# A minibinder against a Caldivirga maquilingensis bacterio-opsin activator HTH domain protein

Target sequence, possibly a single domain of the protein: MLTMIQLTMPIQTTVMVIEHDDWSVFTRDTGVKATVESSIPIPSLGIKRSVVNINASSIGEVKELMRRIKEFRQVKAMNVLDKHVSRNNVTVTLSTIRVLNNSVLELLLNNNVYYYRELITSGLEYWLVVASDLSNLIRELRERAWLRIIKNTNVNALLSNAPLTRRETQILKVAYETGYFNWPRGISLSQLASKLSISKATLAEELRSIERKLVQMELYRDNLLNQTR

Starting minibinder, 81 residues: MSEKEAKELFEEIKRVLKEGEKYMPDSKLFKFYQRLIANYIAQYVGAGGDERAKKRALRVLRIILEYLKIVIEEEKEKQRR

Modelled complex:
Amino acid sequence: MLTMIQLTMPIQTTVMVIEHDDWSVFTRDTGVKATVESSIPIPSLGIKRSVVNINASSIGEVKELMRRIKEFRQVKAMNVLDKHVSRNNVTVTLSTIRVLNNSVLELLLNNNVYYYRELITSGLEYWLVVASDLSNLIRELRERAWLRIIKNTNVNALLSNAPLTRRETQILKVAYETGYFNWPRGISLSQLASKLSISKATLAEELRSIERKLVQMELYRDNLLNQTR
Amino acid sequence: MSEKEAKELFEEIKRVLKEGEKYMPDSKLFKFYQRLIANYIAQYVGAGGDERAKKRALRVLRIILEYLKIVIEEEKEKQRR
């Protein structure tokens, strides 16, 4: 988890939602979430190099997204660095090389940005940006792209939103498949705990944690989408 | 990755940053890389027990350092002419 350090000097932190001509648009109408681990500008070569972690529930969605990324006009190269596939969870780590011109990162380079992170989902780019003055950056972005500024958001939740752990995913899957979440229930808490070989108290705590994460994700996503409308 | 490997990387970063100051002190790109390096070092130091965050920070630092070396060499060649 990233920890935001409170600085004593005046700084500005914002989350910007951006829609522009980049492969991020291919995530529209998918369940894909792509977290950019790093994005580094190399102006002498006219490129930006990124490492992107793609998460989805379907290998088919990921394969189709990767095909479209590779074919995207401004992408010069794409390589798979790592892949983890289970029944309901696919994570792929990509290295991409893209033309630097007309990228968001190009503008960050020119505007005294101290820190940035990017999340891509639902056809949109969510940028956390820390700088001493964001006004010129925002103006330049609006000339190139659709842009919305998110106020009063918990930026730590956006950028540190960890997916469910493998254990949490397994618990959720078994609970769903056995009907724990049905009315009437298909299985009691005690029966589910026995099936998972853990105590009832431990299962209750795990389910509460899972439910909290899912509710946070849904409320956070819904809040961000409402602000972009 | 061990703490010794991280220390070696940080010492190399110091050397490369000194070289960058010598050949390109006013470069926007150099200053941008300096800020990125400082930020990822801070993330490494502040990660506590989060080994994934530490590994990510070191990986990014190595990438930045590799490209910074290239940019500095290009600037050195320009100044020889």
């Amino acid at each position: 988890m990233l920890t935001m350090i409170q600085l004593t000097m005046p700084i500005q932190t914002t989350v910007m939602v951006i829609e522009h001509d980049d492969w991020s648009v291919f995530t529209r109408d998918t369940g894909v979430k792509a977290t950019v681990e790093s994005s580094i500008p190399i102006p002498s070569l006219g490129i930006k190099r990124s490492v992107v972690n793609i998460n989805a529930s379907s290998i088919g969605e990921v394969k189709e997204l990767m095909r479209r990324i590779k074919e995207f006009r401004q992408v010069k190269a794409m390589n798979v660095l790592d892949k983890h596939v289970s029944r309901n969870n696919v994570t792929v780590t990509l290295s991409t090389i893209r033309v630097l011109n007309n990228s968001v990162l190009e503008l960050l380079l020119n505007n005294n940005v101290y820190y940035y992170r990017e999340l891509i989902t639902s056809g949109l780019e969510y940028w956390l940006v820390v700088a001493s003055d964001l006004s010129n950056l925002i103006r330049e972005l609006r000339e190139r792209a659709w842009l919305r500024i998110i106020k009063n958001t918990n930026v730590n939740a956006l950028l540190s939103n960890a997916p469910l752990t493998r254990r949490e995913t397994q618990i959720l899957k078994v609970a769903y498949e056995t009907g724990y979440f049905n009315w009437p229930r298909g299985i009691s808490l005690s029966q589910l705990a026995s099936k998972l070989s853990i105590s009832k108290a431990t299962l209750a705590e795990e389910l509460r944690s899972i439910e909290r994460k899912l509710v946070q994700m849904e409320l956070y996503r819904d809040n961000l989408l409402n602000q972009t409308r | 990755m061990s703490e010794k490997e991280a220390k070696e990387l940080f010492e190399e970063i110091k050397r490369v940053l000194k070289e960058g100051e010598k050949y390109m002190p006013d470069s926007k790109l150099f200053k941008f890389y300096q800020r990125l390096i400082a930020n990822y070092i801070a993330q490494y130091v502040g990660a506590g027990g989060d080994e994934r965050a530490k590994k990510r920070a070191l990986r990014v630092l190595r990438i930045i350092l590799e490209y910074l070396k290239i940019v500095i060499e290009e600037e050195k060649e320009k100044q020889r002419r």

The site on the target centred on two stretches of strand, E37 to I42 and Y114 to R117. Other strands contributed R49, V51 and L81, helices supplied P43 to L45, L105 and L109, and a loop carried N112 and V113.

All structures and outcomes here were computed, and none was measured in the laboratory. Each round made one change to the current lead, the best binder up to that point. The first lead was the starting design, which could not be placed on the target with confidence.

## The binder's second helix

Round 1 tried F32Y, adding a hydroxyl to a ring in helix 2. With no reliable starting pose, the partners of F32 were unknown. The variant underperformed in silico and was dropped. Its placement was also uncertain, so no contacts could explain the result.

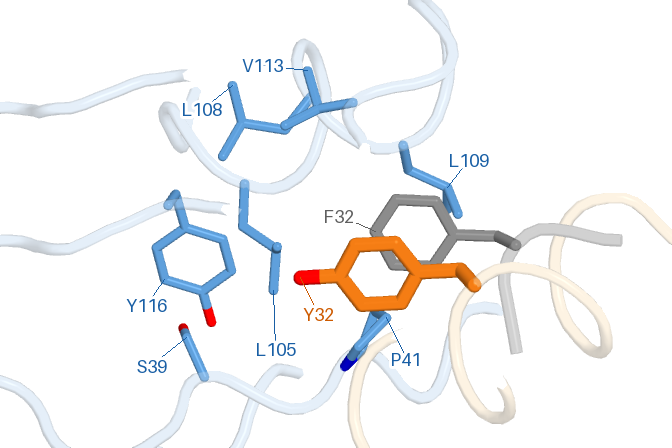
F32Y with the old side chain in gray, the new one in orange and target residues, including P41, L105, L109 and Y116, in blue. Here and below, any dashes link polar atoms that lie close in one sampled model; the text counts only contacts that most of the models share.

In round 2, Q43R put a positive charge further along helix 2, replacing a glutamine whose contacts were likewise unknown. The predicted effect was positive, and the variant became the current lead. The binder now had a credible pose, with its R43 lying against target R117. Their like charges would ordinarily repel, but guanidinium groups can stack, and that packing may have outweighed the repulsion.

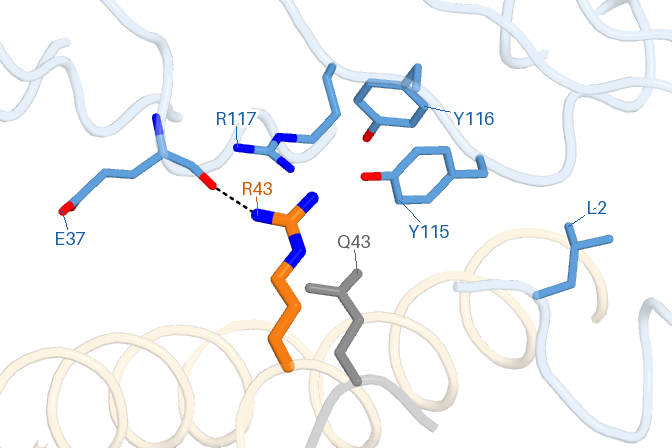
Q43R beside target E37, Y115, Y116 and R117.

## Around target P41 and S44

Round 3 made E74M, late in helix 3, where the glutamate only grazed target S44. This was a predicted loss, and E74 stayed. The methionine variant had no dependable pose. A polar side chain may suit this rim better than a hydrophobic one, although so light a contact hardly explained the result.

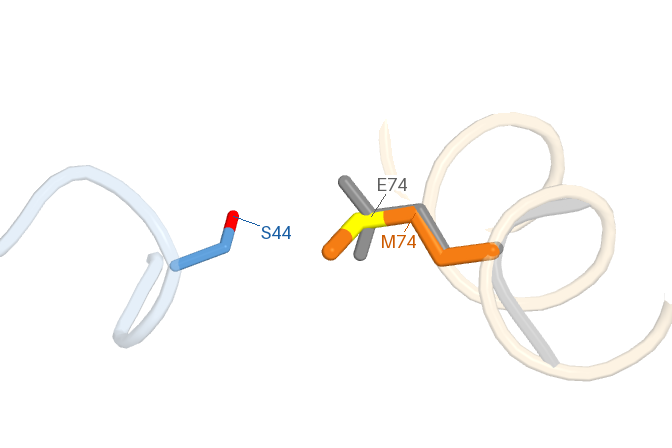
E74M near target S44, with the variant laid onto the earlier design's pose.

Round 4 returned to binder position 32 with F32A. In the current lead, the phenylalanine rested against target P41, L109 and Y116. The variant was predicted to bind far more weakly and was discarded. It could no longer be placed reliably, probably because a methyl group cannot cover this hydrophobic patch. The same nonpolar surroundings might have disfavored the hydroxyl of F32Y.

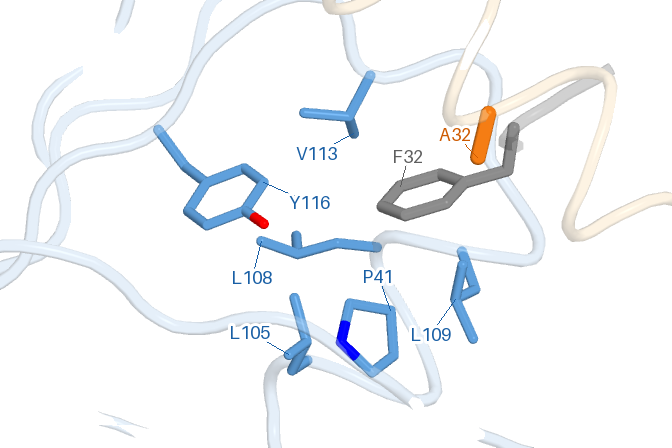
F32A among target P41, L105, L109 and Y116.

## Early helix 3 and the middle of helix 2

The change in round 5 was R52Q, which removed a charge from a helix 3 position with no lasting target contact. Predicted binding was essentially unchanged, and the lead kept R52. The pose moved, but glutamine found no regular partner either, suggesting that this position contributed little to the interface.

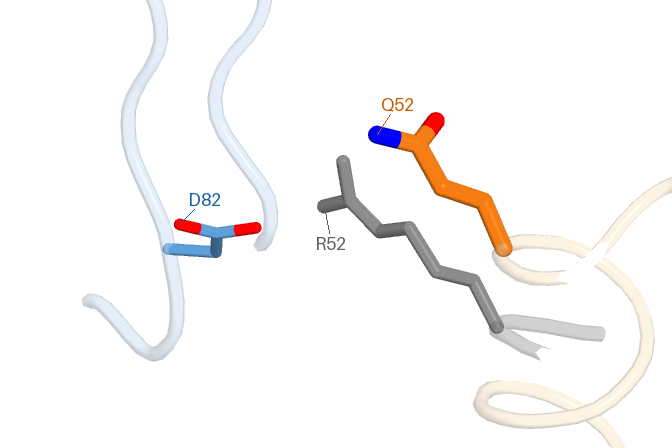
R52Q with target D82.

Round 6 tested L36Y in helix 2, where the leucine sat against target I40 and Y116. The result was a large predicted loss, and the change was not kept. No trustworthy pose remained. Either the bulk of the ring or burial of its hydroxyl could have been responsible.

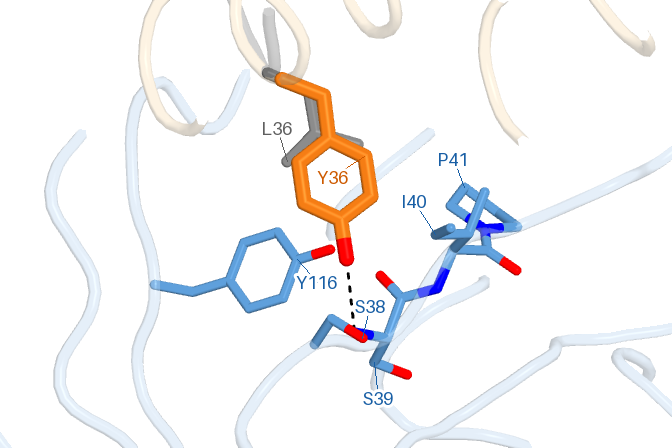
L36Y beside target S38, S39, I40, P41 and Y116.

Round 7 replaced the same leucine, with its contacts to target I40 and Y116, through L36F. This variant underperformed by a wide margin in silico, leaving L36 in place. Its placement was again uncertain. Since phenylalanine has no hydroxyl, the likelier problem in both rounds was a large, flat ring in a space suited to a branched aliphatic side chain.

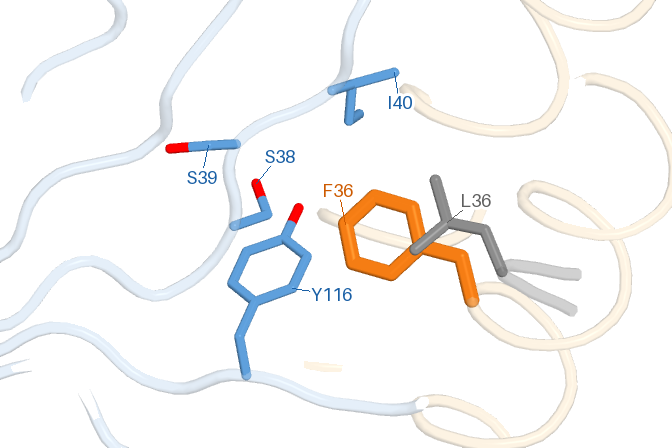
L36F beside target S38, S39, I40 and Y116.

## Helix 3 along the target's strands

In round 8, R59Y replaced an arginine that formed a salt bridge with target E37. The predicted effect was neutral, and the lead was retained. In a shifted pose, the tyrosine hydrogen-bonded to target R49 and lay against target V51 and L81, while binder R52 reached target H84. The new contacts may have roughly repaid the loss of the salt bridge.

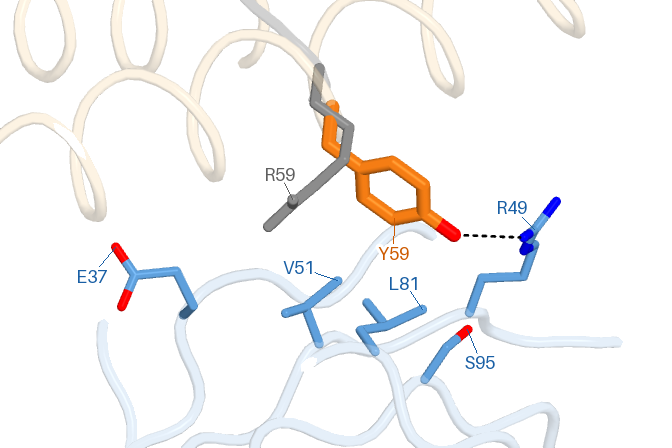
R59Y among target E37, R49, V51 and L81.

Round 9 tried R52K, keeping the positive charge at a position that had no consistent target partner in the current lead. There was no clear predicted gain or loss, so lysine was not adopted. The binder settled differently, but its K52 still held no stable contact, which fitted the indifference seen with glutamine.

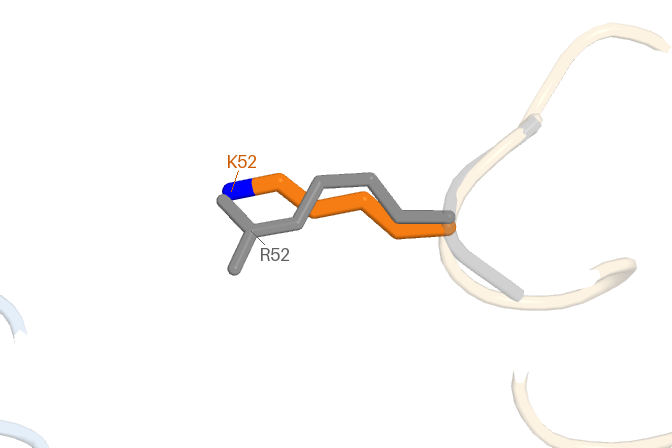
R52K with the old binder laid onto the new pose and no target residue near enough to draw.

Round 10 introduced I64K, exchanging an isoleucine that leaned on target I40 for a charged residue. The predicted effect was strongly negative, and I64 was kept. The variant lacked a reliable pose. Lysine probably gave up a close hydrophobic fit and brought a charge where it would be poorly solvated.

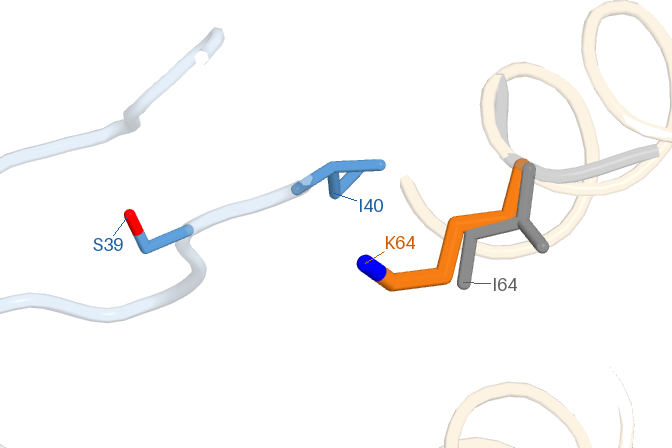
I64K near target S39 and I40, with the variant laid onto the earlier design's pose.

Round 11 made Y67A, removing a ring that rested on target I42. The variant was predicted to bind more tightly and became the current lead, now carrying Q43R and Y67A. Alanine still touched target I42, and the binder repositioned so that its R59 met target L81 and its E66 formed a salt bridge with target R49. The tyrosine may have been propping helix 3 away from the surface.

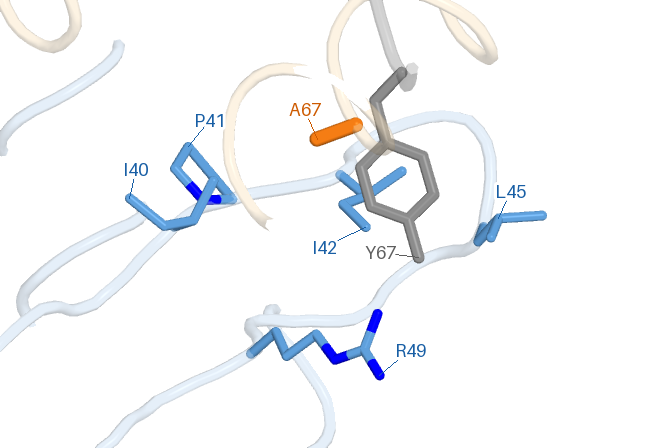
Y67A with target I40, P41, I42, L45 and R49.

## The strand at target E37 and S38

Round 12 tested Y40H in helix 2, where the tyrosine hydrogen-bonded to the backbone of target E37. A large predicted gain followed, and Y40H joined the current lead. Histidine preserved that backbone bond while also hydrogen-bonding to target S38 and nestling against it.

The pose adjusted as well. Binder F32 gained contact with target L105, binder L36 settled back against target I40, and binder N39 hydrogen-bonded to the backbone of target Y114. Binder V60 lost its contact with target S38. The smaller polar ring plausibly satisfied the strand while letting the rest of helix 2 seat more closely.

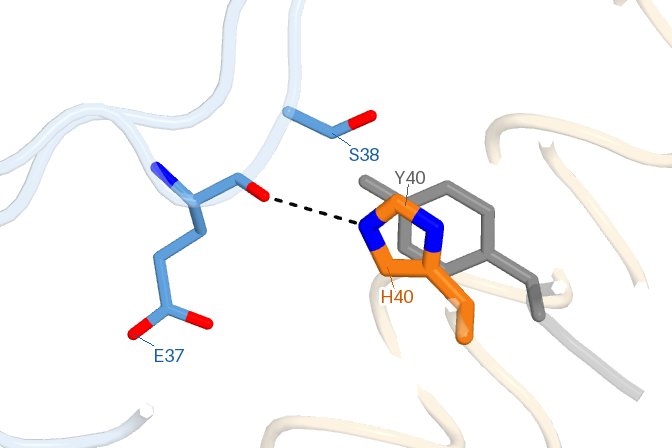
Y40H beside target E37 and S38.

## The ends of helix 3 and the target's N112 loop

In round 13, R52E reversed the charge of an arginine that still had no persistent target contact. The variant performed about as well as the current lead in silico and was not carried forward. Glutamate found no steady partner either. With neutral, positive and negative replacements all tolerated, charge at this position appeared to matter little.

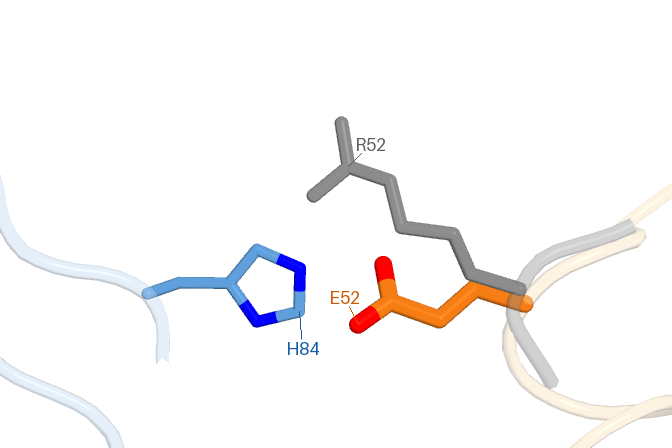
R52E with target H84.

Round 14 applied E75A near the far end of helix 3, where the glutamate made no regular contact with the target. Predicted binding stayed about level, and E75 remained. Alanine was similarly unengaged, which probably explained the tolerance. Elsewhere, a hydrogen bond appeared between the backbone of binder A47 and target Q216, without evident benefit.

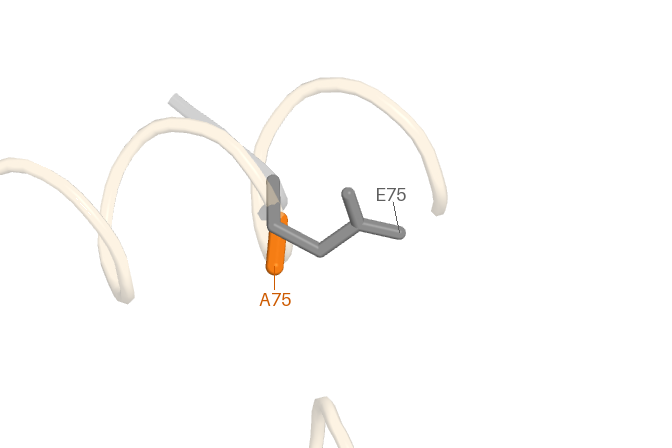
E75A, with no target residue within drawing range.

Round 15 made R35N in helix 2. The arginine hydrogen-bonded to target N112 and the backbone of target V113, and lay along target Y114. The predicted effect was negligible, and the lead kept R35. The shorter asparagine only brushed target V113 and Y114, so the contacts did not explain why the change cost so little. Hydrogen bonds at an exposed edge may offer little advantage over bonds to water.

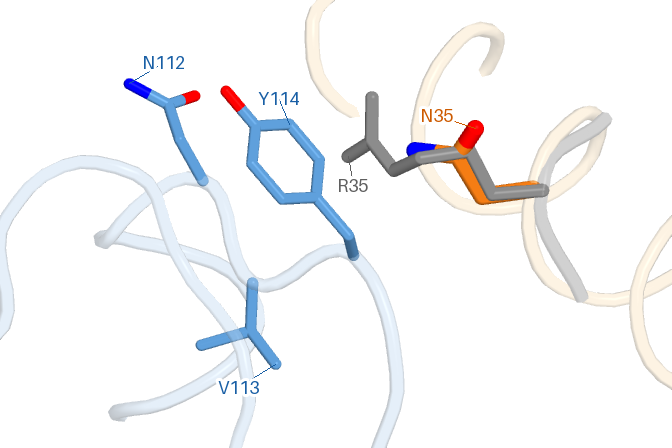
R35N beside target N112, V113 and Y114.

## The interface as a whole

The best design carried Q43R, Y67A and Y40H. It far outperformed the starting design in silico, and its interface was predicted with confidence.

Final sequence: MSEKEAKELFEEIKRVLKEGEKYMPDSKLFKFYQRLIANHIARYVGAGGDERAKKRALRVLRIILEALKIVIEEEKEKQRR

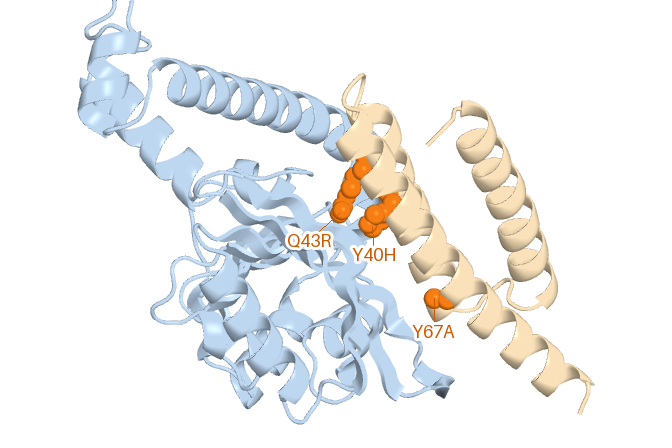
The whole final complex, with the target in pale blue, the binder in pale orange and the side chains that differ from the start as orange spheres.

The predictions favored a hydrophobic centre with closely matched side chains. Binder F32 covered target P41, L105, L109 and Y116, and phenylalanine was preferred to both alanine and tyrosine. Binder L36 and I64 supplied aliphatic packing on target I40. Binder L29, Y33, V60 and I63 extended this surface in the model, though their importance was not tested.

Beside that centre, the predictions favored histidine at binder position 40, bonding to target E37 and S38, and arginine at position 43, lying on target R117 and bonding to the backbone of target E37. A small residue was preferred at binder position 67, opposite target I42, and glutamate at position 74, which in the final model hydrogen-bonded to target S44. Binder positions 35, 52, 59 and 75 tolerated the replacements tried.

The binder changes to avoid, according to the predictions, were removing or hydroxylating the ring at 32, placing an aromatic residue at 36, introducing lysine at 64 and using methionine at 74. At binder positions 40 and 67, smaller side chains that preserved the existing contact were predicted to serve better than tyrosine.